# Side-chain preferences of a minibinder against a DUF3368 protein

The site on this bacterial DUF3368 domain-containing protein poses a mixed chemical problem. Leucines, phenylalanines and helical glycines form a nonpolar surface bordered by lysine, arginine and asparagine, so a binder must cover greasy patches without leaving polar groups buried and unpaired.

Target sequence: MIIISDTSPLCYLILIDCIDILPQLYGNVIITEAVYQELQAEATPEIVKKWIKNPPNWLIIETINDLSDTELDKLDQGEKEAIILAEEIKADLVILDDKIARNIANKRGLKIIGLLGILGNAAQNNLIDLSTKITELQQTSFFISPKLLNLVRKKFNLE

Starting binder sequence: MRIRMTRENHEKMRAFLRSAIASGEDDDLIRDFLAILDAAADEPGDEAEADAGDNDQFYMFSNLWLAMK

Co-folded model of the target and the binder:
């Protein structure tokens, strides 16, 4: 399975201490040079920067040859490179959360998944307690739609 | 993304979403979830299988529902 990731899904998985679900679900995960650099940026949380200093064997860093794609110019460099690489190597899945990036990737026939979908997969495979990880995710800057949060609260408003 | 569930859970999820609409909480997210559930395929063993496509919010919500028995 060939899976490519953008930056922010990796950051959030590290922050909520479940990055290890990725190799268990997917085996190797590929990132581009731009994503690799973004994980090391000064503004990136220290726990993430420490993690990427000693990257695990399952994290593969690839370069891309051609960045000339004007439709992608409105995306962050990490998102742009993830989509370009996914097309070049015919990735089975691309991990993207940004709405604009997901829309472009979908139009191009790329299969996509976001952080919430990955957590759903992990829960289905008994790798995590999903309610616990959603609670931890709410303590980060990750955006969960208020409408979705309202549905979750209504269903699980139990004793 | 595809998710398999018992007929009972399929019916309970649909009832929950319809109740939310009836109580005035109608929006596109709830209607999208309901549409996915309404299109679910019948499967052997009194089960249903929904195709979430790329709807991560539905996939997360449904897995949370199934885990929280």
């Amino acid at each position: 399975m060939i899976i490519i990731s953008d930056t922010s899904p990796l950051c959030y998985l590290i922050l909520i201490d479940c990055i290890d679900i990725l190799p268990q679900l997917y085996g190797n995960v590929i990132i581009t040079e731009a994503v690799y650099q973004e994980l090391q940026a000064e503004a990136t949380p220290e726990i993430v920067k420490k993690w990427i200093k000693n990257p695990p064997n399952w994290l593969i860093i690839e370069t891309i040859n051609d960045l000339s794609d004007t439709e992608l110019d409105k995306l962050d460099q990490g998102e742009k490179e993830a989509i370009i690489l996914a097309e070049e190597i015919k990735a089975d899945l691309v991990i993207l959360d940004d709405k604009i990036a997901r829309n472009i990737a979908n139009k191009r026939g790329l299969k996509i998944i976001g952080l919430l979908g990955i957590l759903g997969n992990a829960a289905q495979n008994n790798l995590i307690d999903l309610s616990t990880k959603i609670t931890e995710l709410q303590q980060t800057s990750f955006f969960i739609s208020p409408k979705l949060l309202n549905l979750v609260r209504k269903k699980f408003n139990l004793e | 993304m595809r998710i398999r569930m018992t007929r009972e859970n399929h019916e309970k999820m649909r009832a929950f979403l319809r109740s939310a609409i009836a109580s005035g909480e109608d929006d596109d997210l709830i209607r999208d979830f309901l549409a996915i559930l309404d299109a679910a395929a019948d499967e052997p063993g009194d089960e249903a299988e929904a195709d979430a496509g790329d709807n991560d919010q539905f996939y997360m919500f449904s897995n949370l529902w199934l885990a929280m028995k």

All mutations are in the 69-residue binder, and every residue numbered above 69 belongs to the target. Each trial is compared with the parent sequence, the best design up to that point. Nothing is measured in the laboratory: the structures are predicted, and each effect is judged by a computed score for the interface.

## 1. Position 64

Mutating leucine 64 to phenylalanine lowers predicted affinity. In the parent sequence, Leu64 on helix 3 nestles against target Leu130, Ser131, Val152 and Phe156. An aromatic ring may fit this space poorly, but the variant cannot be placed reliably, so its contacts are unknown. Leucine stays.

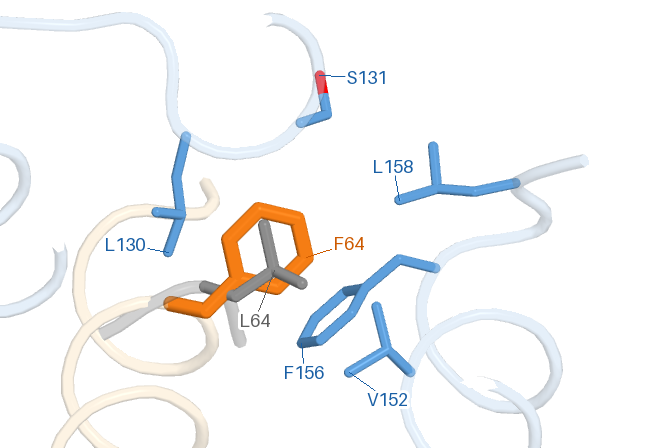
Leucine 64 to phenylalanine near Leu130, Val152 and Phe156, with the old side chain gray, the new one orange and target residues blue. In every panel, a dashed line is a polar contact in that particular model; the text goes by what most predictions agree on, which may be fewer bonds.

## 2. Position 63

Changing asparagine 63 to glutamine is superior by the score. On helix 3, Asn63 rests against target Gly120, while Gln63 also reaches Gln124. In this pose, the extra methylene plausibly helps the amide span the gap. Gln63 enters the parent sequence.

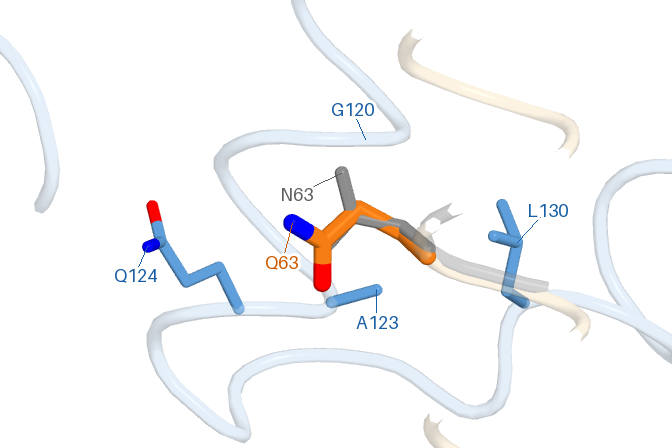
Asparagine 63 to glutamine, beside target Gly120, Ala123 and Gln124.

## 3. Positions 59 and 64

Together, tyrosine 59 to asparagine and leucine 64 to alanine give far lower predicted affinity. Tyr59 covers target Gly117, Gly120 and Asn121 and hydrogen-bonds to Asn121 and Gln124, while Leu64 supplies nonpolar packing. No dependable pose emerges for the variant. Shrinking both helix 3 residues probably removes too much contact surface, although their shares cannot be separated. Neither mutation is kept.

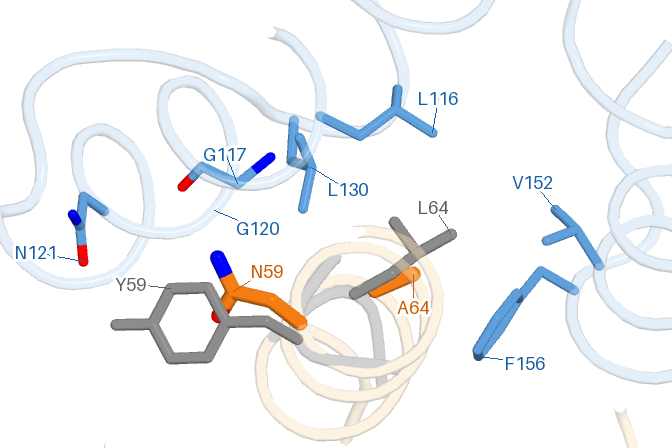
Tyrosine 59 to asparagine and leucine 64 to alanine, overlaid on the earlier pose near target Gly117, Asn121, Leu130 and Phe156.

## 4. Positions 17 and 63

Combining leucine 17 to tyrosine with glutamine 63 to aspartate leaves the score about level. Either residue at position 17, on helix 1, touches target Leu151. Asp63 trades Gly120 and Gln124 for a salt bridge to Arg102 and a hydrogen bond to the Gly114 backbone, and the binder shifts. The mutations could be individually neutral or could offset each other. The parent sequence stands.

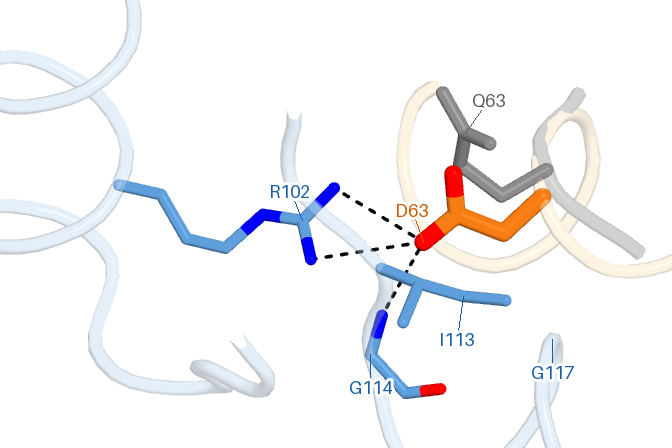
Glutamine 63 to aspartate near target Arg102 and Gly114, with the old binder superposed on the new pose.

## 5. Position 63

On its own, glutamine 63 to aspartate is far superior by the score. The carboxylate again pairs with target Arg102 and the Gly114 backbone, a setting that seems to suit an anion better than either neutral amide. As the binder shifts, its Met1 leaves Ile113 for Arg102, Asn103 and Asn106, and its Asp54 releases Arg102 and Ile112. Asp63 is carried forward. By comparison, Tyr17 appears to cancel this gain in trial 4, for reasons its contacts do not reveal.

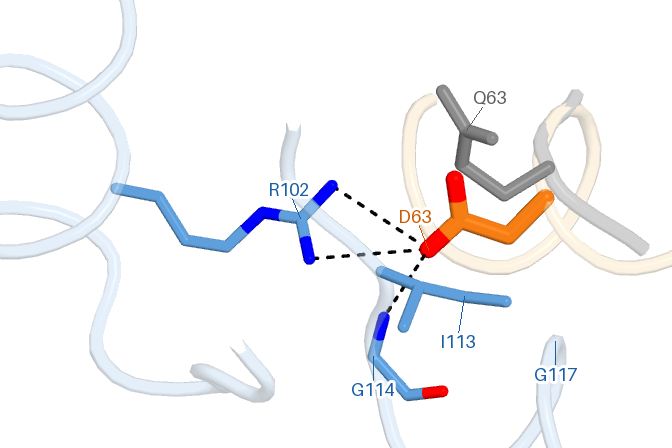
Glutamine 63 to aspartate among target Arg102, Ile113, Gly114 and Gly117, with the old binder aligned to the new pose.

## 6. Position 57

Predicted affinity is essentially unchanged by glutamine 57 to aspartate. Both side chains, on helix 3, hydrogen-bond to target Ser145 and lie against Leu148, which suggests that either can do the local job in this parent sequence. Gln57 remains.

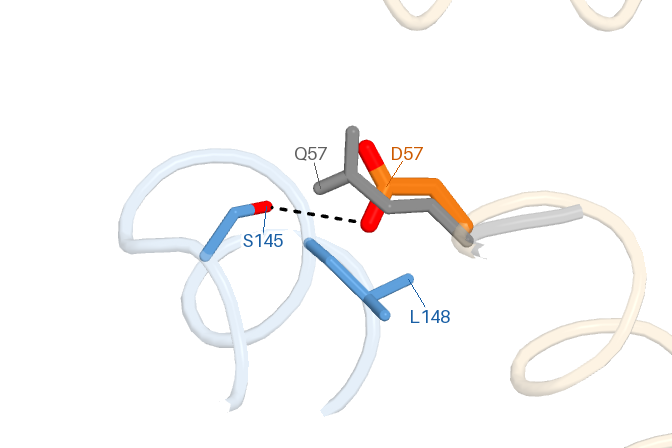
Glutamine 57 to aspartate, beside target Ser145 and Leu148.

## 7. Position 69

Mutating lysine 69 to glutamine raises predicted affinity. This terminal residue only grazes target Gln124 in either form, so direct contacts do not explain the gain. Removing a positive charge may ease the approach to a lysine-rich surface. Elsewhere, binder Tyr59 switches its hydrogen bond from the Asp97 backbone to Asn103, and Gln57 leaves Leu148. Gln69 is retained.

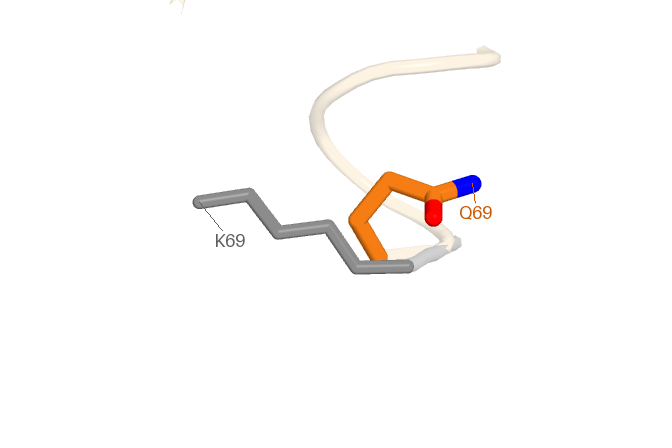
Lysine 69 to glutamine, with no target residue near enough to draw.

## 8. Positions 1 and 63

The pair methionine 1 to tryptophan and aspartate 63 to lysine is far inferior by the score. On strand 1, Trp1 keeps target Asn106 and Ile112 but loses Arg102 and Asn103. Lys63 forfeits the Arg102 salt bridge and Gly114 hydrogen bond, merely brushing Ile112. Charge reversal beside arginine is a plausible cause, but neither mutation is isolated. Both are discarded.

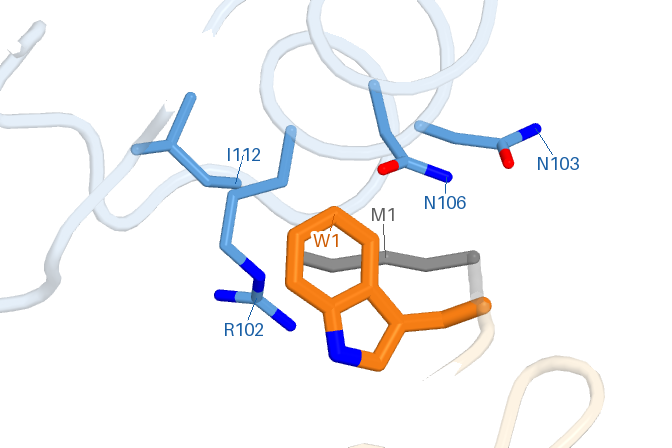
Methionine 1 to tryptophan, near target Arg102, Asn103, Asn106 and Ile112.

## 9. Position 54

Changing aspartate 54 to asparagine makes little difference to the score. In a binder loop, Asp54 leans on target Lys99, whereas Asn54 only skims Lys99 and Asn103. The negative charge apparently contributes little here, and the parent sequence is unchanged.

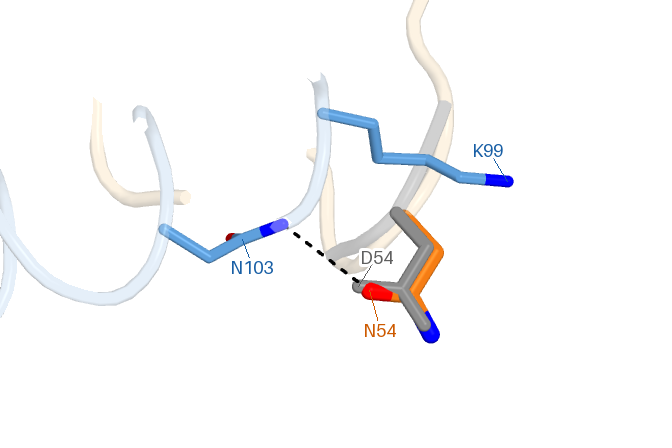
Aspartate 54 to asparagine, beside target Lys99 and Asn103.

## 10. Position 57

With Gln69 now in the parent sequence, glutamine 57 to aspartate gives lower predicted affinity. Asp57 preserves the hydrogen bond to target Ser145 and adds contact with Leu148, so the contacts offer no explanation. Set beside trial 6, this suggests that a mutation's effect can depend on its background. Gln57 stays.

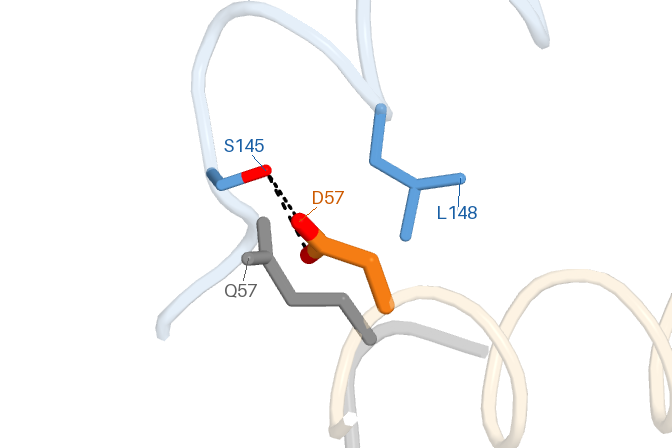
Glutamine 57 to aspartate, with target Ser145 and Leu148.

## 11. Position 67

Predicted affinity falls sharply on mutating alanine 67 to leucine. Ala67 on helix 3 sits against target Gly117, Gly120 and Asn121. Leu67 loses Gly117 and reaches Phe156 and Gln124, while the pose shifts and binder Met1 loses Arg102, Asn103 and Ile112. Glycines let helices approach closely, and the larger side chain probably disrupts that fit. Alanine is kept.

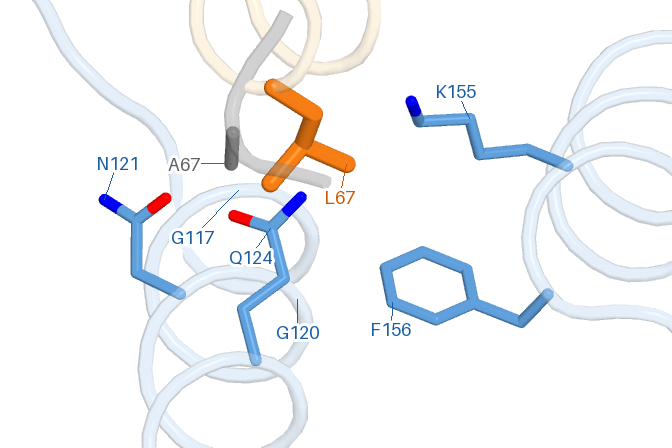
Alanine 67 to leucine, facing target Gly117, Gly120, Asn121 and Phe156.

## 12. Positions 20 and 53

Alanine 20 to glutamine with glycine 53 to threonine scores about the same as the parent sequence. Position 20 on helix 1 grazes target Lys154 and now also Leu151, while position 53 on strand 2 swaps a faint contact with Asn103 for one with Lys99. Both seem peripheral here, and neither mutation is adopted.

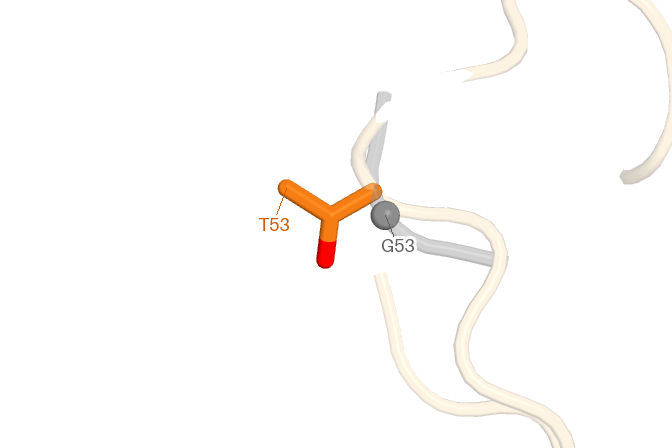
Glycine 53 to threonine, with no target residue within drawing range.

## 13. Position 29

Mutating leucine 29 to glycine is inferior by the score. Leu29 on helix 2 presses against target Lys147 and Leu148. Gly29 scarcely reaches Lys147, and binder Phe33 also loses Leu148. Lost nonpolar surface and glycine's poor helix propensity may both contribute. Leu29 remains.

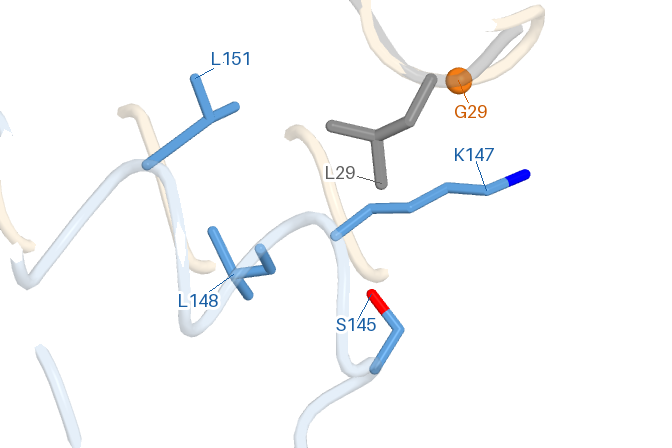
Leucine 29 to glycine, near target Lys147, Leu148 and Leu151.

## 14. Positions 20 and 54

Together, alanine 20 to leucine and aspartate 54 to tyrosine give higher predicted affinity. Leu20, like alanine, stays marginal, lightly touching target Leu151 and Lys154. Tyr54 extends the loop's contact from Lys99 to Ile100 and Asn103, and the backbone of binder Gly53 gains a hydrogen bond to Asn103. The ring's broader coverage is an attractive explanation, but neither mutation is tested alone. Both join the parent sequence.

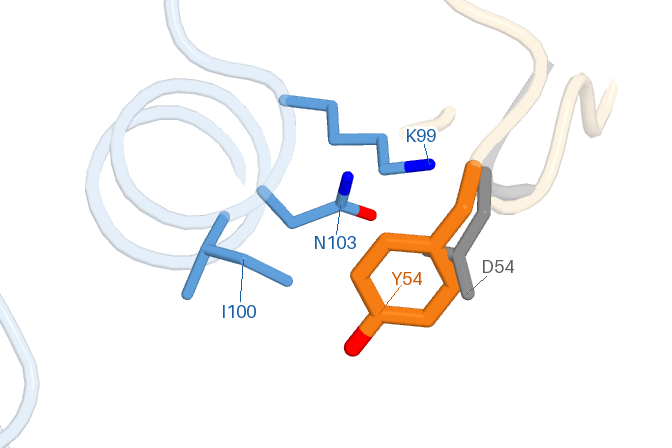
Aspartate 54 to tyrosine, beside target Lys99, Ile100 and Asn103.

## 15. Position 59

Changing tyrosine 59 to lysine lowers predicted affinity. Tyr59 lies along target Lys99 and Arg102 and hydrogen-bonds to Asn103. Lys59 keeps Arg102 but turns to Ile112 and its backbone, while binder Met1 loses Arg102, Asn103 and Asn106. A neutral ring probably suits this basic patch better than another cation. Tyrosine stays.

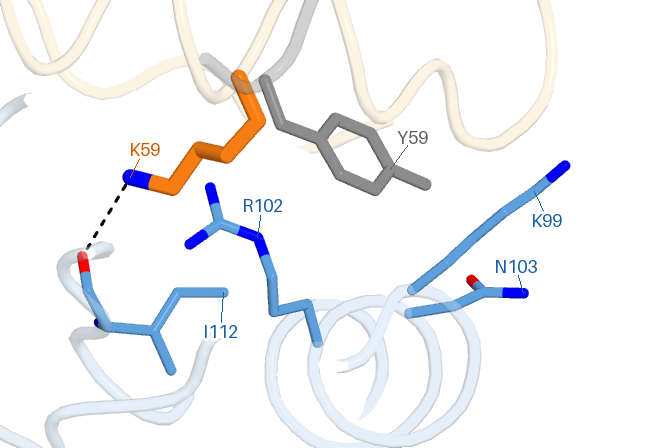
Tyrosine 59 to lysine, among target Lys99, Arg102, Asn103 and Ile112.

## 16. Positions 53 and 60

Glycine 53 to threonine combined with methionine 60 to valine is far inferior by the score. Thr53 loses the backbone hydrogen bond to target Asn103, and neighboring Tyr54 lets go of Lys99, Ile100 and Asn103. Val60 on helix 3 retains Leu116 and Leu148 but falls short of Phe142. Either loss could matter, since the apparent tolerance of Thr53 in trial 12 predates Tyr54. Neither mutation is kept.

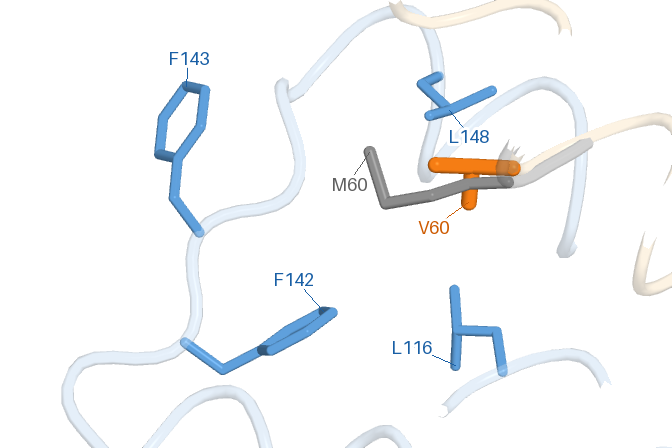
Methionine 60 to valine, near target Leu116, Phe142 and Leu148.

## 17. Position 2

Predicted affinity is lower after mutating arginine 2 to alanine. Arg2 on strand 1 makes a backbone hydrogen bond to target Asn106, whereas Ala2 just brushes Ile112, and binder Met1 loses Asn103 and Ile112. Alanine has the same backbone groups, so the effect is probably indirect, through strand positioning. Arg2 remains.

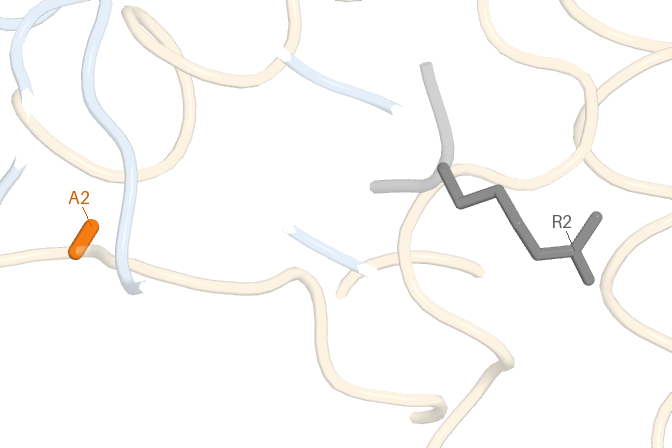
Arginine 2 to alanine, with the old binder overlaid on the new pose and no target residue close enough to show.

## 18. Position 16

Mutating phenylalanine 16 to isoleucine is far inferior by the score. From helix 1, Phe16 spans target Leu151, Lys154 and Lys155, while Ile16 reaches only Lys155. The broad ring likely covers the leucine and the lysines' hydrocarbon stems as a smaller, branched side chain cannot. Phe16 is retained.

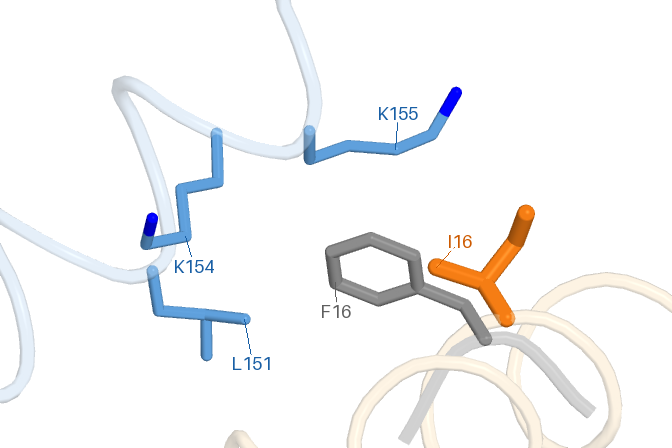
Phenylalanine 16 to isoleucine, facing target Leu151, Lys154 and Lys155.

## What the predictions favor

The best design comes from trial 14. It differs from the start by alanine 20 to leucine, aspartate 54 to tyrosine, asparagine 63 to aspartate and lysine 69 to glutamine. Its interface is modelled with confidence, and its predicted affinity is far higher than the start's.

Final binder sequence: MRIRMTRENHEKMRAFLRSLIASGEDDDLIRDFLAILDAAADEPGDEAEADAGYNDQFYMFSDLWLAMQ

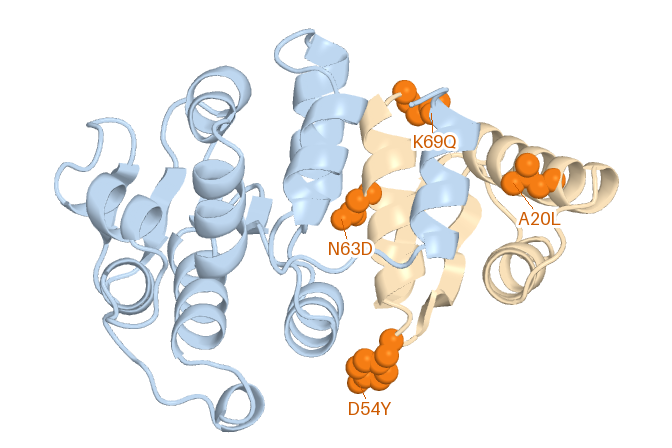
The final complex, with the target pale blue, the binder pale orange and side chains that differ from the start as orange spheres.

The predictions favor a closely fitted nonpolar center. Binder Phe16 lays an aromatic ring over target Leu151, Leu29 and Met60 cover Leu148 with flexible hydrophobic side chains, and Leu64 meets Leu130, Val152 and Phe156. Position 67 does better small, opposite the target's helical glycines.

At the polar edge, the clearest preference is aspartate at position 63, paired with target Arg102 and the Gly114 backbone. Neutral Tyr59 and Gln69 are favored over lysine, and Arg2 over alanine. Leu20 and Tyr54 are supported only as a pair, as is keeping Gly53 and Met60.

The predictions argue against extra bulk at positions 64 and 67 and probably 17, against trimming the side chains at 16 and 29, and against lysine at 59, 69 and probably 63 on a binder facing this already basic site.